# Fitting a minibinder to endoribonuclease YbeY

This site on YbeY, an endoribonuclease from Candidatus Harrisonbacteria, posed a problem of mixed chemistry. Aliphatic and aromatic side chains from its helices and strands offered greasy surface to bury, but they lay among lysines, arginines and acidic groups that are costly to strip of water.

Target sequence: MNKVVVRATGGQWSPLIKEIETITHFFLTYFKKENVSIDVILVSTKIMSSINKKTRNIEGPTDVLTFRVEDIDSSLRTYFNLSENKEEKDSYTALGEIYLAPQYIRKNKGEVRYLLIHGLLHILGYDHVEKDDRMRMEYEEKILCDVLHITRAF

Starting binder, 65 residues: MLSPAARAIVEEMQREFERLRERVRRRREAGDADDEDDLTEDERLALLSPLLFYAMARNALRQQQ

Backbone model:
Amino acid sequence: MNKVVVRATGGQWSPLIKEIETITHFFLTYFKKENVSIDVILVSTKIMSSINKKTRNIEGPTDVLTFRVEDIDSSLRTYFNLSENKEEKDSYTALGEIYLAPQYIRKNKGEVRYLLIHGLLHILGYDHVEKDDRMRMEYEEKILCDVLHITRAF
Amino acid sequence: MLSPAARAIVEEMQREFERLRERVRRRREAGDADDEDDLTEDERLALLSPLLFYAMARNALRQQQ
């Protein structure tokens, strides 16, 4: 069993929460993950700009940001207790967090569900820096979007 | 291992992050539920996630090099 937490920084995104939960649970089952957790946070364009500036020193918003637990520098881990949930005893292994800016995505004619899949693959360690890695990631994106009936914006 | 200067930066950032989260927690317990729009940008970020804090700390350390 996996734990998926979807949060929004505003009530206008509430219709997306259940769909994102469903897609994320399907994704984890598809990759045969057990006892892991993922957080997906829907943020305003303004909040995304702040995150982008403070975490990457880049001005302006972006559509998706992904932060993996595995990417935390070992030098920083010893100074912070990253228990997945301090308020409950949690047997789940936290994989990371995905931040999505739905208003910004839709304004730029993007598809939120596709960017969710893209972010989830990054959480699992896929990337698109090298050619072979990019081909593997694109292969999985196509399969998952087909199965989930997600159309990339054209 | 962090250098003493880098450790001081990260520890100060951690204290500020925790202080902001505690301040917001207190406001919500006091019944200011409709005051979410009154939160500063730093308070909004502090509510999001401790993992986000690590990303911000990493970025701050890179800018000191």

All structures and binding outcomes came from evaluating computer models, and none was measured. Every edit was made to the binder, and each mutant was compared with the running best, initially the starting design.

## R44Q and Y54I

Together, R44Q and Y54I greatly improved predicted binding. In binder helix 2, Q44 kept the arginine's contact with target I47. In helix 3, the tyrosine had rested on target I72 and L76, and I54 also reached F80 and L82, suggesting that a branched aliphatic group fitted this patch better. Binder Q14 gained a hydrogen bond to target Y79. Neither edit was isolated, and both entered the running best.

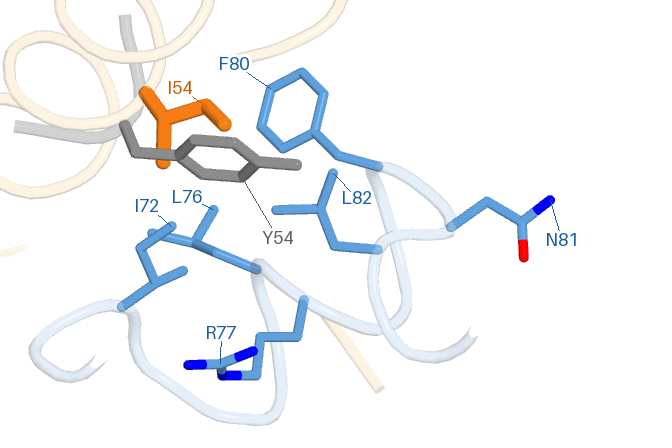
Y54I beside target I72, L76, F80 and L82, with the old side chain gray, the new one orange and target residues blue. In every panel, a dashed line is a polar contact in that particular model; the text follows the consensus of the predictions, so the two can differ.

## E41Q and L51W

Predicted binding was reduced with E41Q and L51W. Binder Q41, in helix 2, still hydrogen-bonded to target S50 but left I47. The helix 3 leucine had lain against target F67, I72, G96 and E97, whereas W51 met V69, A94 and E97. The indole may have been too bulky for the leucine's niche. Both edits were dropped.

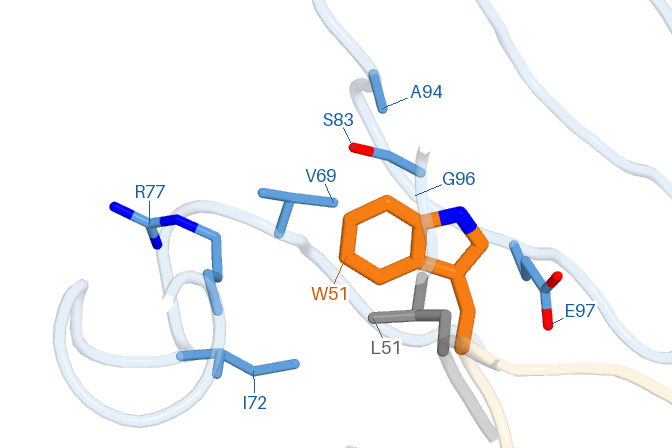
L51W with target V69, I72, A94, G96 and E97.

## R7V and L51F

The mutant carrying R7V and L51F was predicted to bind about as well as the running best. Binder V7, in helix 1, touched target Y79 as the arginine had. Unlike tryptophan, F51 held on to target F67 and I72, while adding R68 and V69. The smaller ring seemed to fit without offering an advantage, and neither edit was kept.

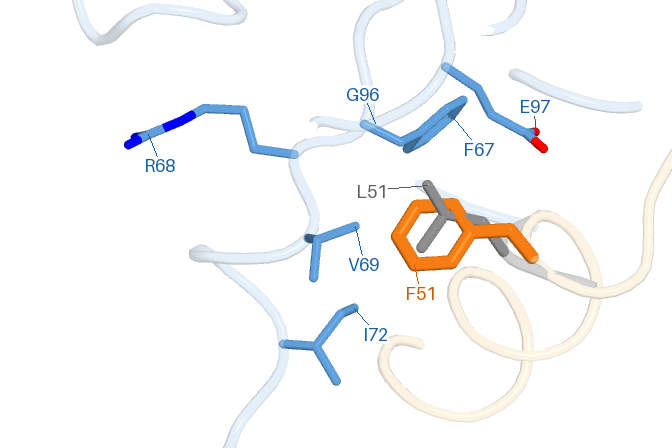
L51F among target F67, R68, V69, I72 and E97.

## E11Y and I54R

The pairing of E11Y with I54R was predicted to be harmful. Binder position 11, in helix 1, lost its contact with target Y79. R54 formed a salt bridge to target D73 but gave up I72, L76, F80 and L82. An ion pair was probably poor compensation for that nonpolar burial, and the pair was discarded.

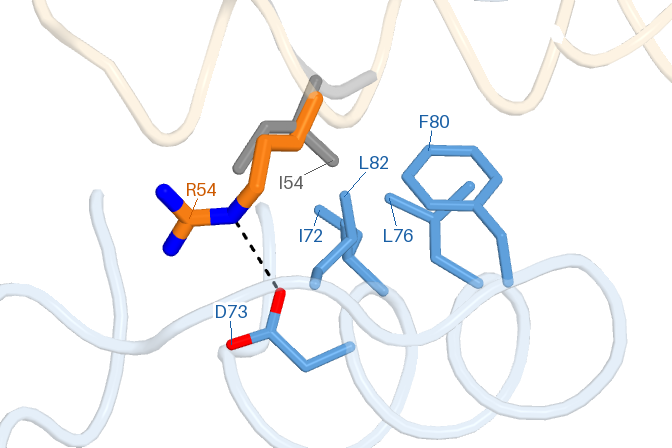
I54R with target I72, D73, L76, F80 and L82.

## E11Y and D42W

Combining E11Y with D42W sharply reduced predicted binding. In binder helix 2, W42 leaned on target K54, which the aspartate had only grazed. Y11 again found no steady partner, and binder Q14 lost target Y79. Weaker contact around Y79 may have hurt both E11Y mutants, and removing an acid near a lysine may have added to the cost here. The running best stood.

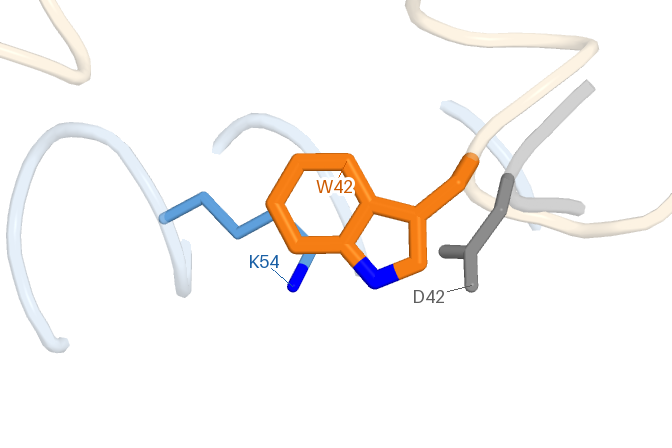
D42W next to target K54.

## L51R, R58A and N59Q

Predicted binding was essentially unchanged by L51R, R58A and N59Q, all in binder helix 3. R51 traded target F67, I72 and G96 for V69 and salt bridges with D39 and E97. A58 only brushed target L76, where the arginine had rested. Q59 lay along target K54 through N57 without the asparagine's hydrogen bonds. Gains and losses may have cancelled, and the set was not adopted.

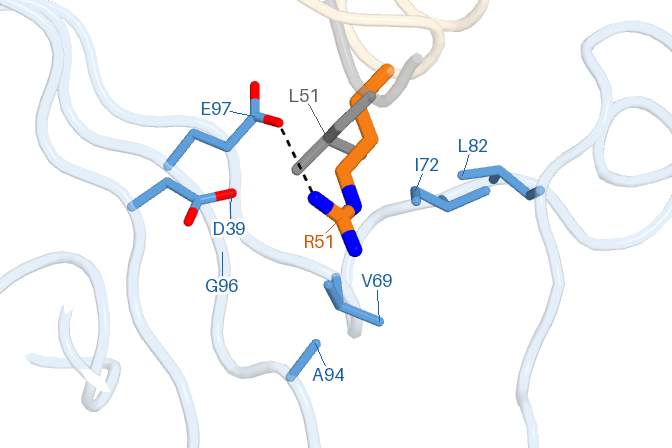
L51R with target D39, V69, I72, G96 and E97.

## E41V and R58A

E41V with R58A was predicted to be helpful. Binder V41 gave up the hydrogen bond to target S50 but stayed on K46 and I47, where a valine could plausibly cover nonpolar atoms without burying a charge. As A58 drew back from target L76, binder L61 made contact there, and binder R62 hydrogen-bonded to the backbone of target T55. Both edits were carried forward, their separate shares unknown.

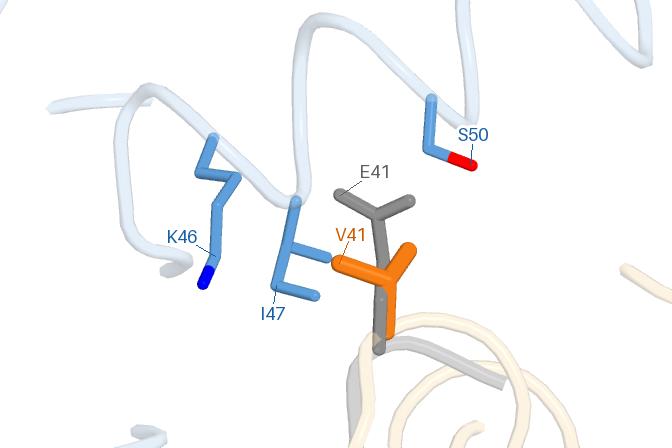
E41V beside target K46, I47 and S50.

## L2F, S49F and A55M

A large reduction in predicted binding followed L2F, S49F and A55M. Near the binder's N terminus, F2 kept target L76 and Y79 but lost S75. In the loop before helix 3, F49 replaced hydrogen bonds to target E97 and Y99 with packing against V5, R7, D39 and E97, a largely charged setting that likely suited a phenyl ring poorly. Binder M55 touched target T55 and F67, just as alanine had. None was retained.

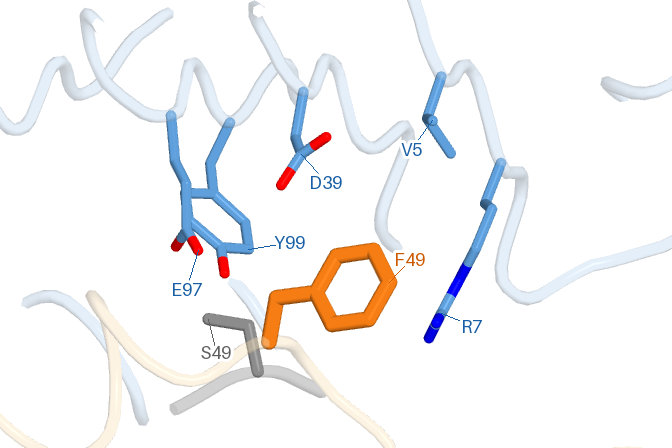
S49F with target V5, R7, D39, E97 and Y99.

## N59S and Q63R

N59S and Q63R, late in binder helix 3, were predicted to be harmless. S59 preserved the hydrogen bond to the backbone of target K54, though not the one to N57. R63 also lost a bond to target N57 and merely skimmed that area. The N57 bonds therefore appeared dispensable, but the running best stayed in place.

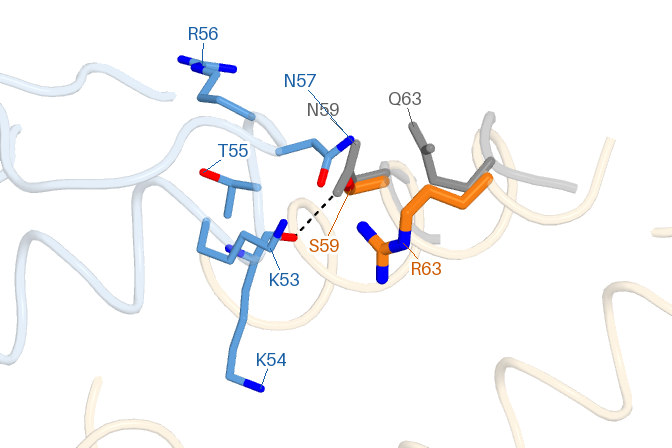
N59S and Q63R along target K53, K54, T55, R56 and N57.

## L2I and A58I

With L2I and A58I, predicted binding was strongly reduced. Binder I2, like F2 earlier, lost target S75. I58 pressed on target L76, while binder L61 left that residue and binder R62 lost its bond to the target backbone. The β-branched side chain may have shifted the end of helix 3. Both edits were set aside.

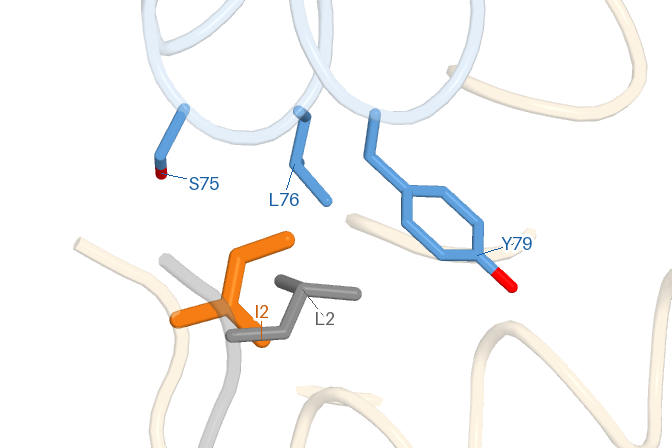
L2I near target S75, L76 and Y79.

## D32E, D34K and L48M

The loop edits D32E, D34K and L48M improved predicted binding. Binder positions 32 and 34 had no steady target contact before or after. The leucine's backbone had hydrogen-bonded to target R7, whereas M48 settled against target I47. Flexible methionine may have suited that surface, although a charge or loop effect from the other edits was also possible. All three joined the running best.

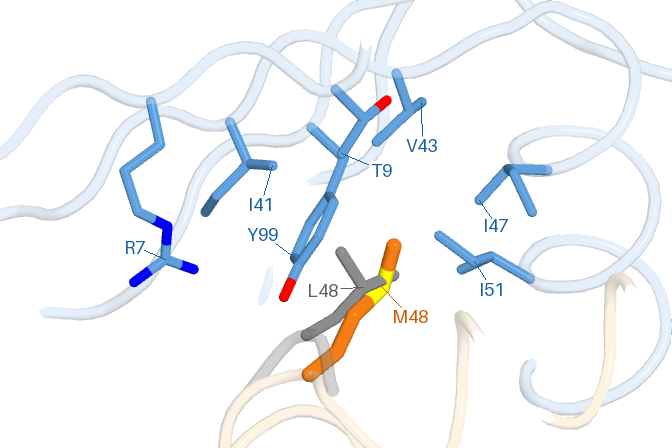
L48M with target R7, I47 and neighbouring residues.

## V10A, Q44K and F53L

V10A, Q44K and F53L were predicted to be very harmful as a group. Each kept its target partners: A10, in helix 1, on Y79 and F80, K44 on I47, and L53, in helix 3, on F80. The contacts did not explain the loss, though smaller side chains may have covered the target's rings less fully. The mutant was not pursued.

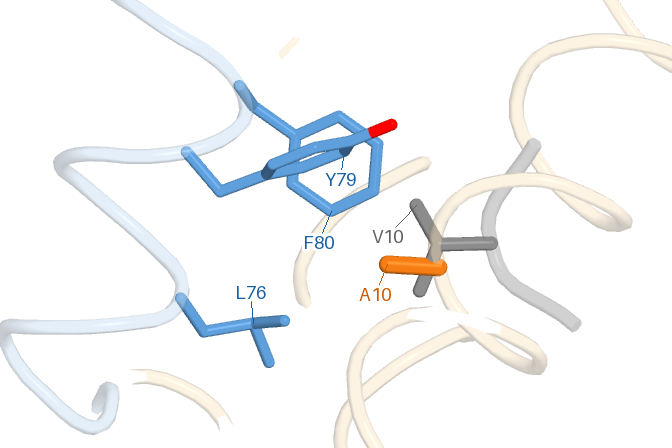
V10A beside target L76, Y79 and F80.

## V41D and L51R

Introducing V41D and L51R reduced predicted binding, even though both made salt bridges. Binder D41 paired with target K46 and still touched I47. R51 again bound target D39 and E97 at the expense of F67 and I72. Since L51R had appeared in a neutral mutant, the acid beside I47 was a plausible cause, but the accompanying edits differed. Neither was kept.

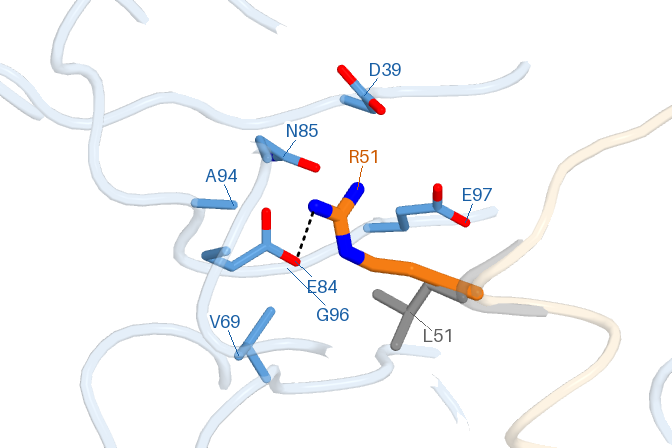
L51R with target D39, V69, G96 and E97.

## Q44D, I54V and A58P

Predicted binding was heavily reduced by Q44D, I54V and A58P. Binder D44 stayed on target I47, and V54 kept target I72, L76 and F80 while adding L82. P58 had no steady contact, and binder N59 and R62 both lost target T55. Proline lacks an amide hydrogen and may have distorted helix 3. The running best was retained.

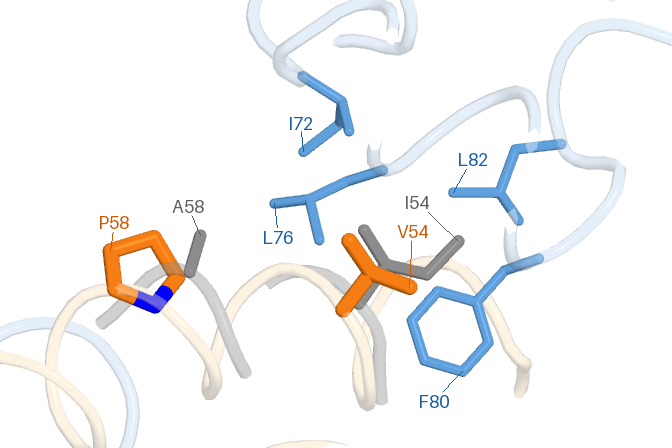
I54V and A58P near target I72, L76, F80 and L82.

## M48Y, F53W and A58L

The enlargements M48Y, F53W and A58L were predicted to do considerable harm. Binder Y48 left target I47 for T9, I41, V43 and Y99. W53 remained on target F80, and L58 made firmer contact with target L76. Meanwhile binder L2 lost target S75, and Q14 lost its bond to target Y79. The added bulk may have unseated the binder, and these edits were dropped.

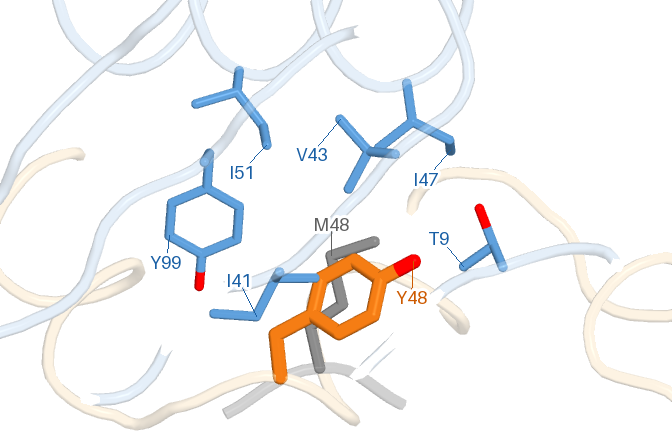
M48Y among target T9, I41, V43, I47 and Y99.

## L52H and N59D

For L52H with N59D, predicted binding was much reduced. Binder H52, in helix 3, gained hydrogen bonds involving target E97 and Y99 but lost I51, and neighbouring binder L51 slipped off target F67 and I72. D59 lost its bonds to target K54 and N57. Because Q59 had also lacked these in a neutral mutant, a polar ring in the nonpolar core was the likelier cause, though the new charge could have contributed. Neither edit was adopted.

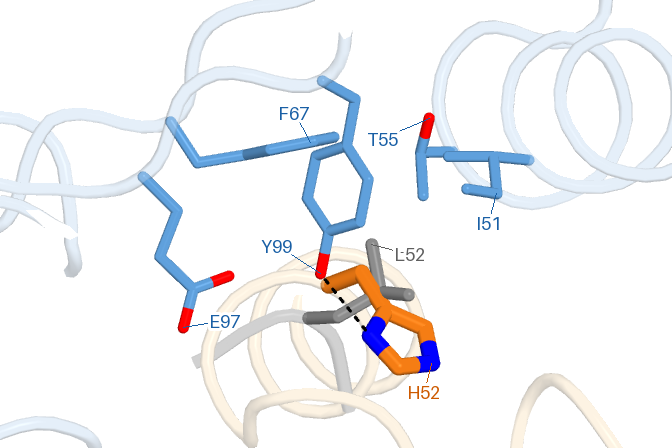
L52H with target I51, T55, F67, E97 and Y99.

## The resulting design

The best design overall carried D32E, D34K, E41V, R44Q, L48M, Y54I and R58A. Its predicted binding was greatly improved over the start, and its interface was modelled with confidence.

Final sequence: MLSPAARAIVEEMQREFERLRERVRRRREAGEAKDEDDLTVDEQLALMSPLLFIAMAANALRQQQ

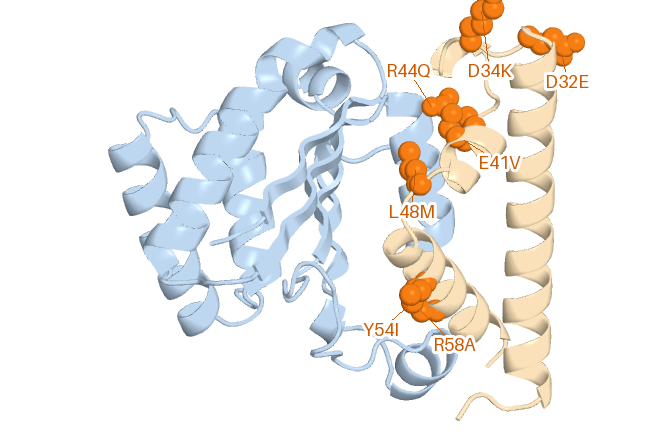
The final complex, with the target pale blue, the binder pale orange and side chains that differ from the start as orange spheres.

## What this target wants from a binder

The predictions favored moderately sized nonpolar side chains at the core: binder L51 and L52 around target F67, and I54 on target I72, L76 and F80. Position 51 also appeared to tolerate phenylalanine. Binder L2, V10 and F53 covered the target helix spanning S75 to F80, while uncharged V41, Q44 and M48 surrounded target I47. Alanine at binder position 58 was favored alongside V41.

Polar contacts were favored at the margins: binder Q14 with target Y79, S49 with target E97, and N59 and R62 with the backbone of target K54 and T55. The predictions disfavored mutants with charge at binder position 54, histidine at 52, acids beside target I47, new large rings at 48 or 49, or isoleucine, leucine or proline at 58. Since edits always came in groups, these preferences remained inferences, but extra salt bridges or bulk were no dependable route to better predicted binding.